# Lessons from a nanobody interface with an EAL domain-containing protein

The target was an EAL domain-containing protein from a Candidatus Bathyarchaeota archaeon, possibly just one domain of it.

Target sequence: MAIDLFVNGKRDSILILYDILKIASVNPVSITRVTYGANLNHSSARRYLTHLQTRGLIESVDRAEGRYYMITSKGAEAARELERILRNVGTEKAVNPFVVSKR

Starting nanobody, numbered sequentially along the chain: QVQLQESGGGLVQAGDSLRLSCAASGRTFSIRAYGWFRQAPGKEREFVAGIITEPGFTHYADFVKGRFTISRDNVKNTVYLQMNSLKPEDTAVYYCAASTRKYYGVGAEFMDYWGQGTQVTVSS

Predicted structure:
């Protein structure tokens, strides 16, 4: 995975991508769920989802309720590698979007 | 085309462990994810744990809190759920499920094959 453009002034771009992939690996997710789960505004969530889709890490399907996103096999592999790296560098408390950190 | 058979359920006391097994047969090369789900009487079925087979990426529901572990034996086409520190609220029928879909996670919406379920009963 290339990280060069996502670190241009944002500390959490890699963490945000990882969080989105984790969320999308359980159930299909709408952009609203991504906005909430990854703590993003709508335009930022759209940009991250578009990037992930362009890279083939997620794919979308349109339903009556709106557009949903699902992780691909490539996305699952990328998420596992990111998790391994993040664990090794000691950022584990920042990578669990379902646990509210006090710090 | 895929058949799933759970085993390993039973009656245990709080604090005990159980290991559930899910043997897959048929077109097992098509399986891209497995999930364990449970349903208690009068409740909706809920996700417990899941694994995307390549690259072996695992997920757990928050209520698991490190007590359960999903694993896979690729040679035997068998998925396991090791359940430790069992509590009475873990009492349910546990279902194994598998997905052969192209884009998938481990949630119920992705699962196109289901086992018959195995009863786990935890007494206080």
């Amino acid at each position: 995975m290339a990280i060069d453009l996502f670190v241009n002034g944002k500390r959490d771009s890699i963490l945000i991508l990882y969080d989105i992939l984790k969320i999308a690996s359980v159930n299909p997710v709408s952009i609203t769920r991504v906005t909430y789960g990854a703590n993003l505004n709508h335009s930022s969530a759209r940009r991250y989802l578009t990037h992930l889709q362009t890279r083939g890490l997620i794919e979308s399907v349109d339903r009556a309720e709106g557009r949903y996103y699902m992780i691909t096999s490539k996305g699952a592999e990328a998420a596992r590698e990111l998790e391994r790296i993040l664990r090794n560098v000691g950022t584990e408390k920042a990578v669990n979007p379902f646990v509210v950190s006090k710090r | 085309q895929v058949q799933l058979q759970e085993s390993g359920g039973g009656l245990v006391q709080a604090g005990d462990s159980l290991r559930l097994s899910c043997a897959a047969s048929g077109r097992t090369f098509s399986i891209r994810a497995y999930g364990w789900f449970r349903q208690a009487p009068g409740k909706e079925r809920e996700f417990v744990a899941g694994i995307i087979t390549e690259p072996g990426f695992t997920h757990y529901a928050d209520f698991v809190k490190g007590r359960f572990t999903i694993s896979r034996d690729n040679v035997k086409n068998t998925v396991y759920l090791q359940m430790n520190s069992l509590k009475p609220e873990d009492t349910a029928v546990y279902y194994c499920a598998a997905s052969t879909r192209k884009y998938y996670g481990v949630g119920a919406e992705f699962m196109d094959y289901w086992g018959q379920g195995t009863q786990v009963t935890v007494s206080s």

Nothing here was measured: all structures and effects on binding came from structure prediction.

## The CDR2 edge at target S25

The first variant carried H59->S. In the starting design, H59 in the binder's CDR2 donated or accepted a hydrogen bond at target S25 and lay against both S25 and V26. The binder with H59->S was predicted to bind about as avidly as the start, which remained the working design. Serine kept the hydrogen bond, and binder framework residue F47 came into contact with target V26, perhaps making up for the missing ring.

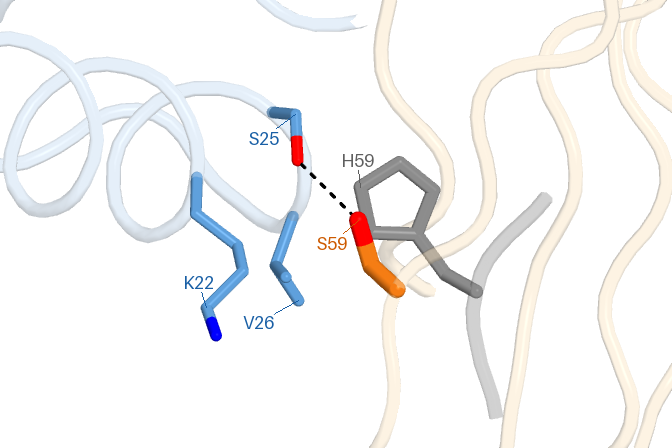
H59->S beside target K22, S25 and V26, with the old side chain in gray, the new one in orange and target residues in blue. Only one of the repeated predictions is pictured each time, with dashes for its possible hydrogen bonds; the text counts only contacts that most of the models share.

H59->Y put a larger ring in place of the same histidine and its contacts with target S25 and V26. The predicted effect on affinity was detrimental, and H59 stayed. No reliable binding arrangement emerged. Tyrosine may have been too long to form a hydrogen bond that histidine and serine could both make.

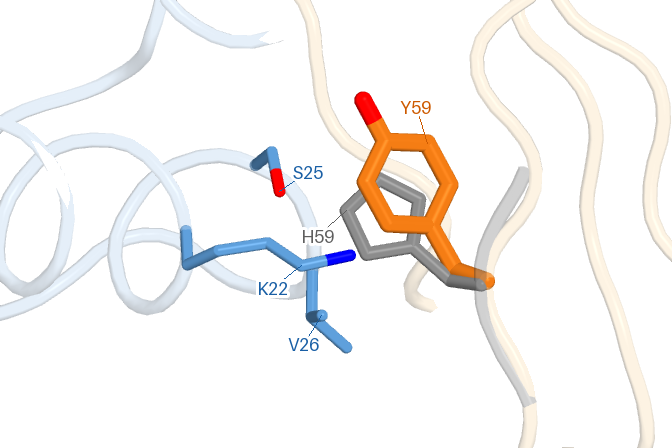
H59->Y laid onto the earlier design's pose, with target K22, S25 and V26.

## Side chains facing target R63, A76 and M70

In CDR3, E109->Q neutralized a glutamate that rested on target P28 and formed a salt bridge with target R63. This variant underperformed the working design in the prediction and was dropped. Its position on the target was uncertain. Glutamine has nearly the shape of glutamate, so the lost attraction to R63 was the likeliest cause.

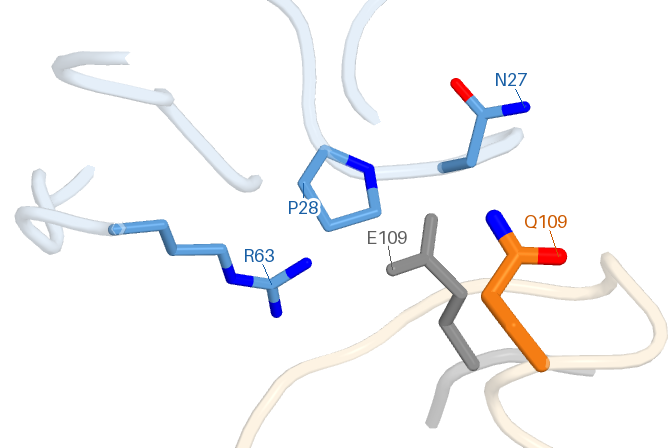
E109->Q with target N27, P28 and R63.

F57->L changed a CDR2 ring that spread across target K22, S25, A76, A79 and R80. The binder with F57->L was expected to bind more avidly, and it became the working design. Leucine touched A76, A79 and R80, while binder I52 lost its contact with A76. The design thus improved on a smaller footprint. Alanines leave a shallow nonpolar surface on a helix, and a compact, branched side chain probably fitted it more comfortably than a rigid ring.

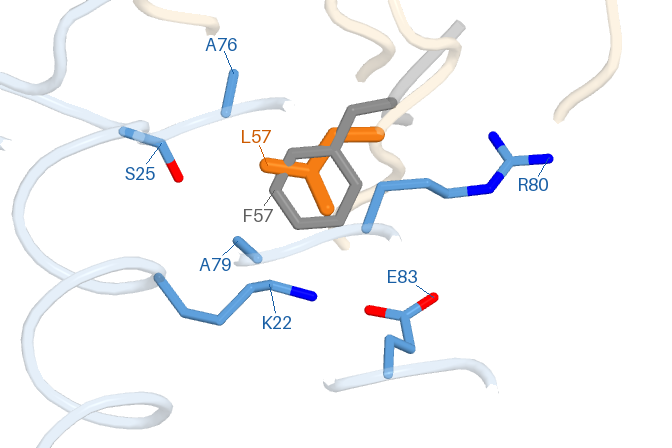
F57->L with target K22, S25, A76, A79, R80 and E83.

Y103->H replaced a CDR3 tyrosine that leaned on target E59 and M70. The computed effect on affinity was beneficial, so H103 joined L57 in the working design. Histidine still touched M70 but also formed a hydrogen bond with E59, and binder F110 now reached M70. A small polar ring seemed to suit this mixed surface, offering a donor to the carboxylate and a flat face to the methionine.

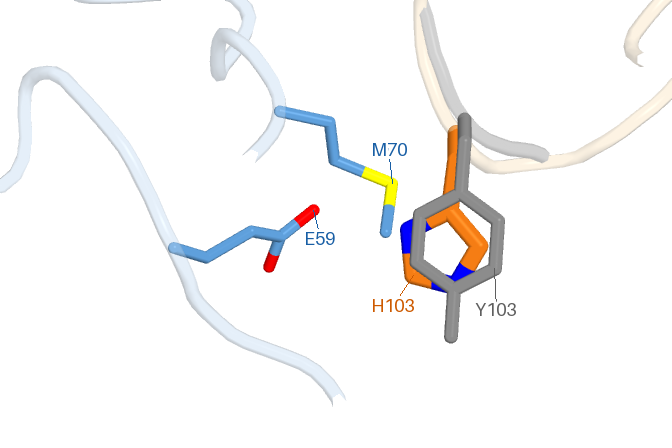
Y103->H with target E59 and M70.

H103->W then enlarged the ring that was hydrogen-bonded to target E59 and in contact with M70. Its predicted standing was far below the working design, and histidine was kept. Tryptophan touched both residues but, like tyrosine, made no hydrogen bond. It does carry an NH donor, so the larger ring apparently could not present that group to E59.

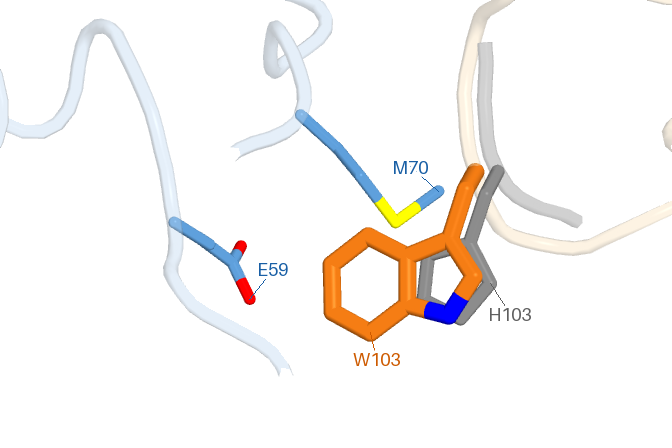
H103->W with target E59 and M70.

## Around target S25 and V26

H59->S was tried again, now alongside L57 and H103. In this setting binder H59 touched target K22 as well as S25 and V26, and still had its hydrogen bond to S25. The binder with H59->S was predicted to bind more avidly than the working design, and the change was carried forward. As before, serine preserved the hydrogen bond and binder F47 met target V26. The new contacts did not explain the different outcome, although histidine may have become crowded near K22. A change that was neutral in one background could evidently help in another.

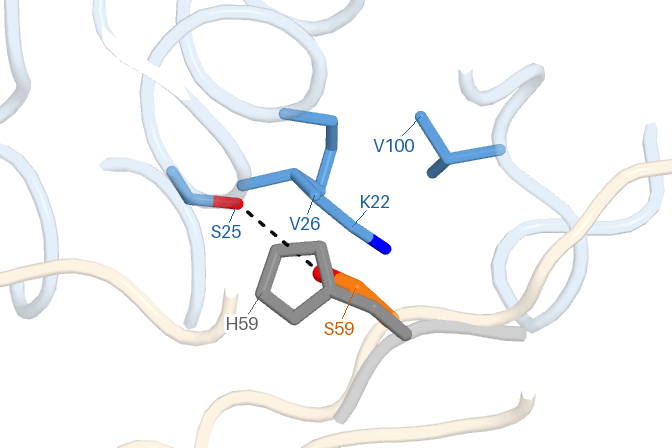
H59->S with target K22, S25, V26 and V100.

G107->F added a side chain where the CDR3 backbone was hydrogen-bonded to the backbone of target V26. The modelled effect on affinity was strongly detrimental, and glycine stayed. Phenylalanine touched target S25, V26, N27, P28 and M70, and binder Y104 reached target T72. However, the backbone hydrogen bond at 107 disappeared, as did the contact between binder F110 and target N27. The ring probably wedged the loop out of place, at a cost that the added contacts could not repay.

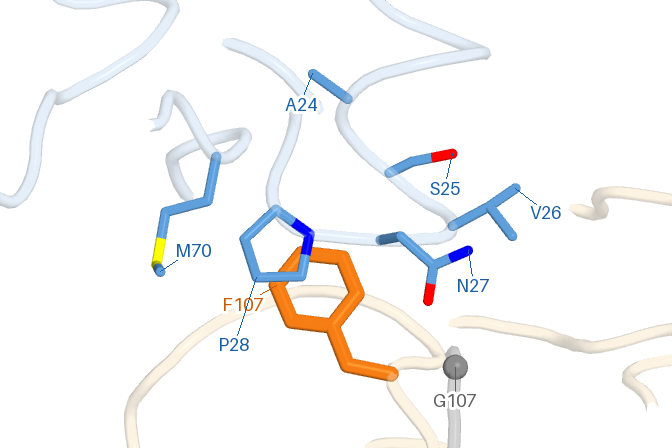
G107->F with target A24, S25, V26, N27, P28 and M70.

## CDR2 and the helix bearing target R80

T58->D placed a negative charge on a binder residue whose backbone was hydrogen-bonded to target K22. This variant roughly matched the working design in the prediction and was not adopted. The hydrogen bond survived, as a backbone interaction often will when only the side chain changes. Aspartate also sat near the like charge of target E83, with no evident net penalty.

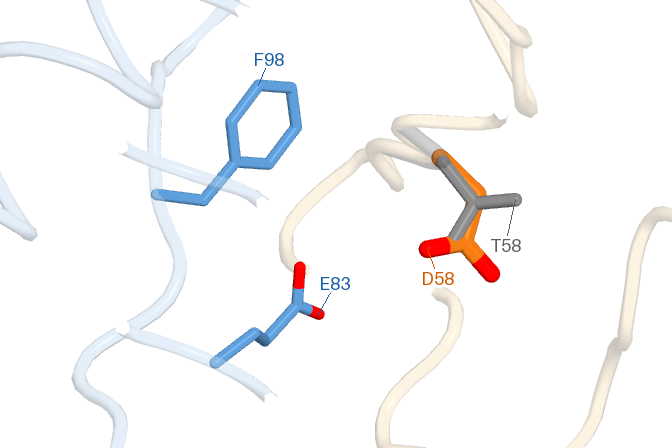
T58->D with target E83 and F98.

P55->G removed a binder proline that nestled against target A76, E77 and R80. The binder with P55->G was expected to bind less avidly, so proline was retained. Glycine only grazed R80. The change took away a nonpolar surface and loosened the backbone, and either could have weakened the hold of CDR2 on the helix.

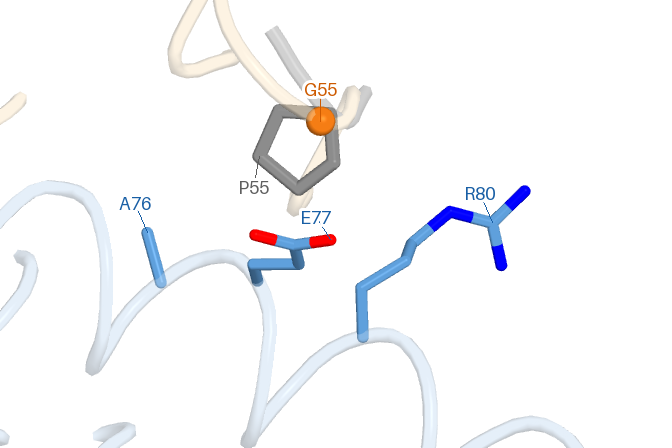
P55->G with target A76, E77 and R80.

L57->Y returned an aromatic ring to a position where leucine now contacted target K22, A76, A79 and R80. The predicted effect on affinity was severely detrimental, and leucine stayed. The variant could not be placed on the target with confidence. Phenylalanine had already fared less well than leucine, and tyrosine plausibly compounded the extra bulk by bringing a hydroxyl into a largely nonpolar site.

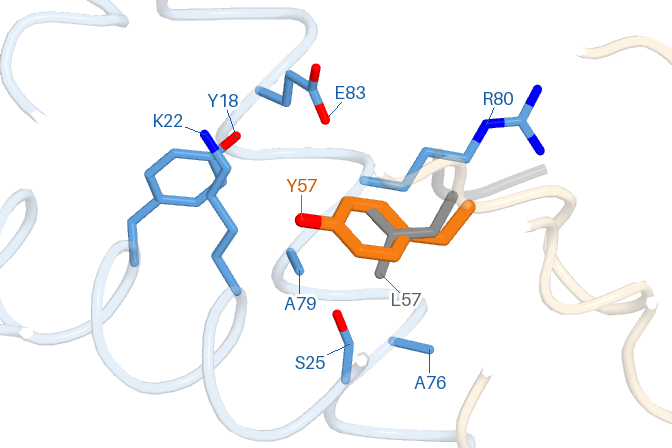
L57->Y with target Y18, K22, S25, A76, A79, R80 and E83.

## CDR3 beside target S73

Y104->M exchanged a binder ring that rested on target S73 for a flexible, uncharged chain. In the prediction it stood about level with the working design, which kept its tyrosine. Methionine touched target I71 as well as S73, suggesting that aromaticity was not essential here.

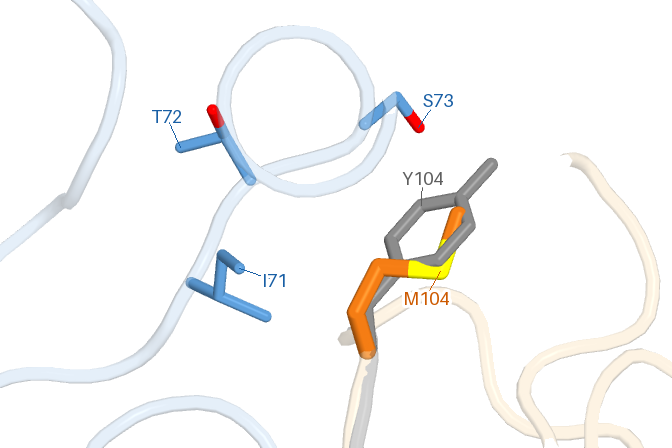
Y104->M with target I71, T72 and S73.

Y104->R brought a positive charge to the same tyrosine's place against target S73. The binder with Y104->R was predicted to bind far less avidly and was set aside. Arginine still touched S73, so the contacts alone did not account for the drop. One possibility was that its charge lost some access to water without gaining an acidic partner.

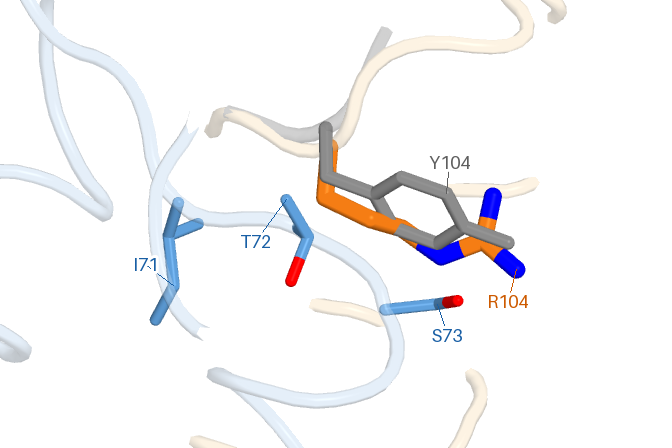
Y104->R with target I71, T72 and S73.

Y104->E tested the opposite charge in place of the tyrosine on target S73. The expected effect on affinity was strongly detrimental, and Y104 remained. Glutamate touched target I71, T72 and S73 and made a hydrogen bond to S73, while binder F110 lost target N27. With methionine tolerated and both charges penalized, the site seemed to prefer a neutral, fairly hydrophobic residue. A hydrogen bond may not repay the cost of stripping water from a carboxylate.

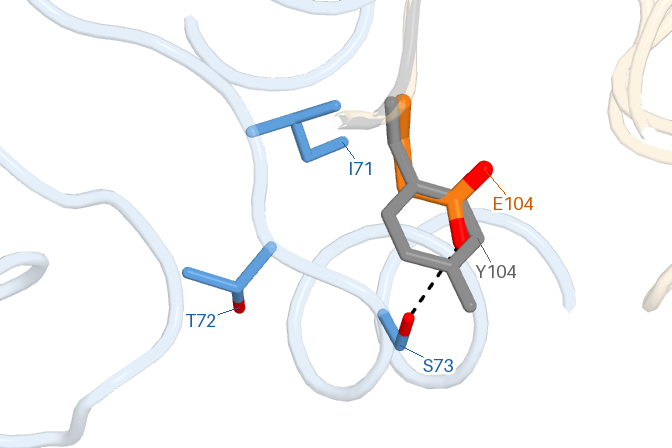
Y104->E with target I71, T72 and S73.

## Close approaches to target R80 and V26

L57->R substituted a long, charged side chain for the leucine lying among target K22, A76, A79 and R80. Its computed standing was far beneath the working design, and it was discarded. The prediction yielded no trustworthy complex. Arginine would probably have been too long for the alanine patch and repelled by K22 and R80. Leucine could use the hydrocarbon stems of those residues without opposing their charges.

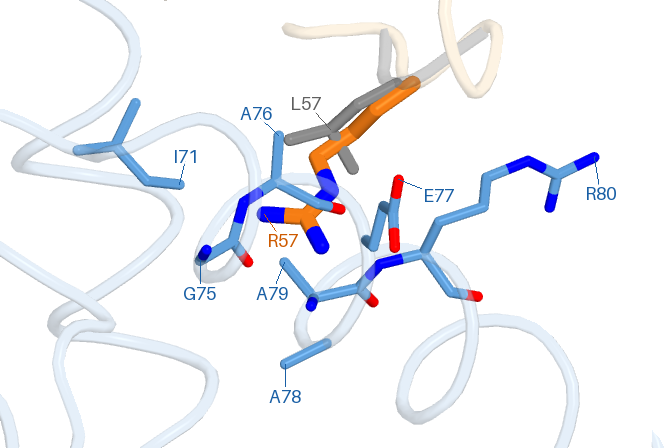
L57->R laid onto the earlier design's pose, with target I71, G75, A76, E77, A78, A79 and R80.

G56->T added a branched side chain to a CDR2 glycine that only brushed target R80. The binder with G56->T was expected to bind less avidly, and glycine was kept. Threonine made equally marginal contact, which left the result unexplained at the interface. The turn following binder P55 may have needed backbone angles that glycine adopts more easily.

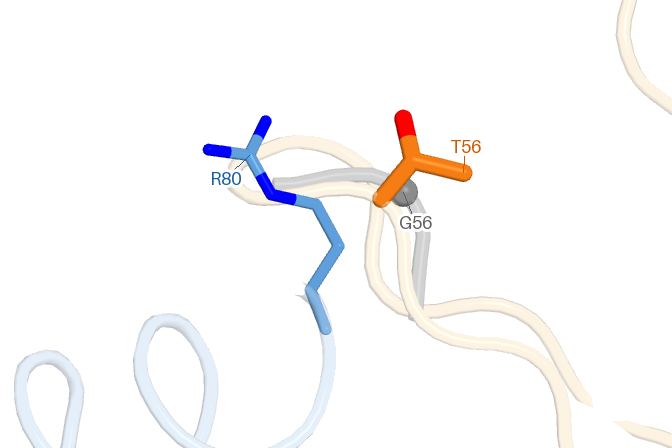
G56->T with target R80.

V106->Y enlarged a CDR3 valine that touched target V26 and made backbone-to-backbone hydrogen bonds with S25 and V26. The predicted effect on affinity was heavily detrimental, so valine stayed. No dependable binding mode was found. Backbone pairing requires a close approach, which the bulky ring may have blocked.

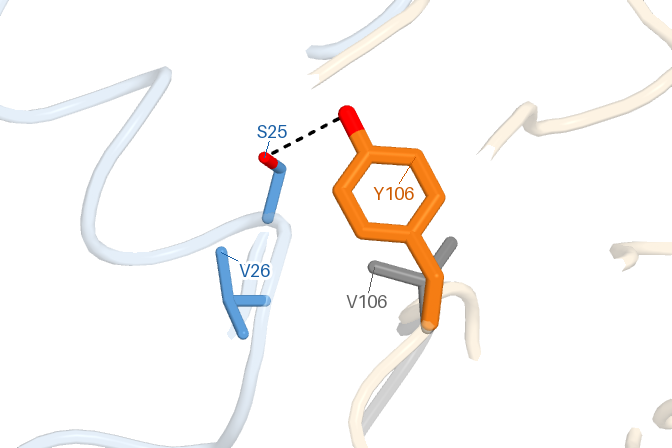
V106->Y with target S25 and V26.

G107->S put a small side chain on the binder glycine paired with the backbone of target V26. The variant underperformed the working design in the prediction and was not kept. Serine retained that hydrogen bond and touched V26, but binder V106 lost its backbone bond to target S25. Binder F47 also lost target V26, and binder L57 lost target K22. Even a small side chain appeared to shift the fit, though the penalty was milder than with phenylalanine.

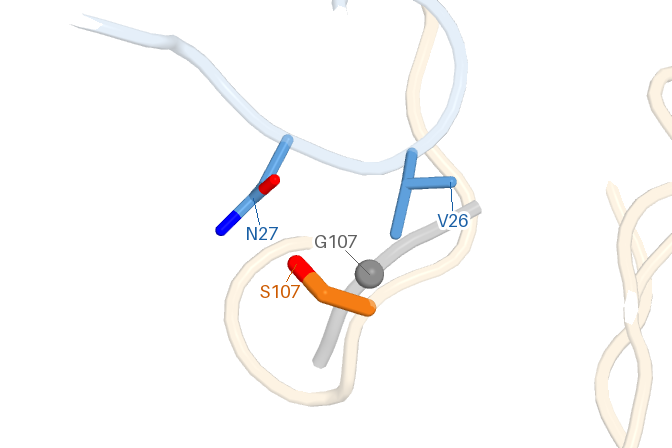
G107->S with target V26 and N27.

## What this target wants from a binder

The best design combined F57->L, Y103->H and H59->S. It was predicted to bind far better than the start, through a confidently modelled interface.

Final sequence: QVQLQESGGGLVQAGDSLRLSCAASGRTFSIRAYGWFRQAPGKEREFVAGIITEPGLTSYADFVKGRFTISRDNVKNTVYLQMNSLKPEDTAVYYCAASTRKHYGVGAEFMDYWGQGTQVTVSS

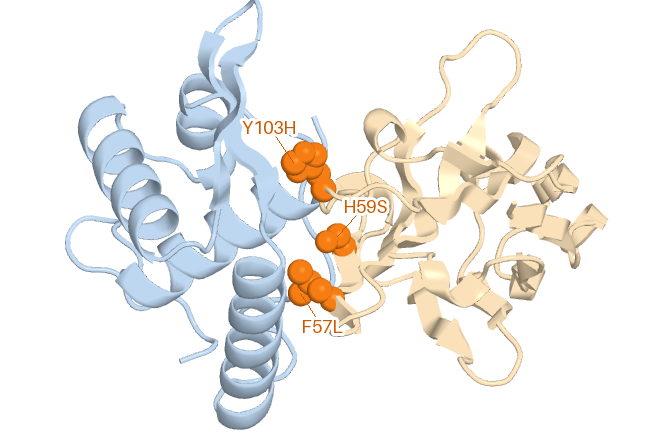
The whole final complex, with the target in pale blue, the binder in pale orange and the side chains that differ from the start as orange spheres.

In CDR2, the predictions favored proline at 55 against target A76, E77 and R80, glycine at 56, and a compact aliphatic residue at 57 over target A76 and A79. Binder position 58 bonded to target K22 through its backbone and tolerated aspartate. At 59, a small hydrogen-bonding residue served target S25 and left room for binder F47 to meet V26. Binder Y60 and D62 also contacted target V100 and S101, respectively, but were never varied.

In CDR3, the predictions favored histidine at 103 for target E59 and M70, an uncharged tyrosine or methionine at 104 beside target S73, and a negative charge at 109 for target R63. Binder V106 and G107 let the loop pair with the target backbone at S25 and V26, while the unvaried binder F110 covered target N27, P28 and M70.

The predictions disfavored large rings at binder positions 57, 59, 103, 106 and 107, arginine at 57 and either charge at 104. They also argued against losing P55, either glycine or the salt bridge. Overall, they rewarded compact side chains that preserved close backbone pairing, and extra contacts alone were no assurance of a better design.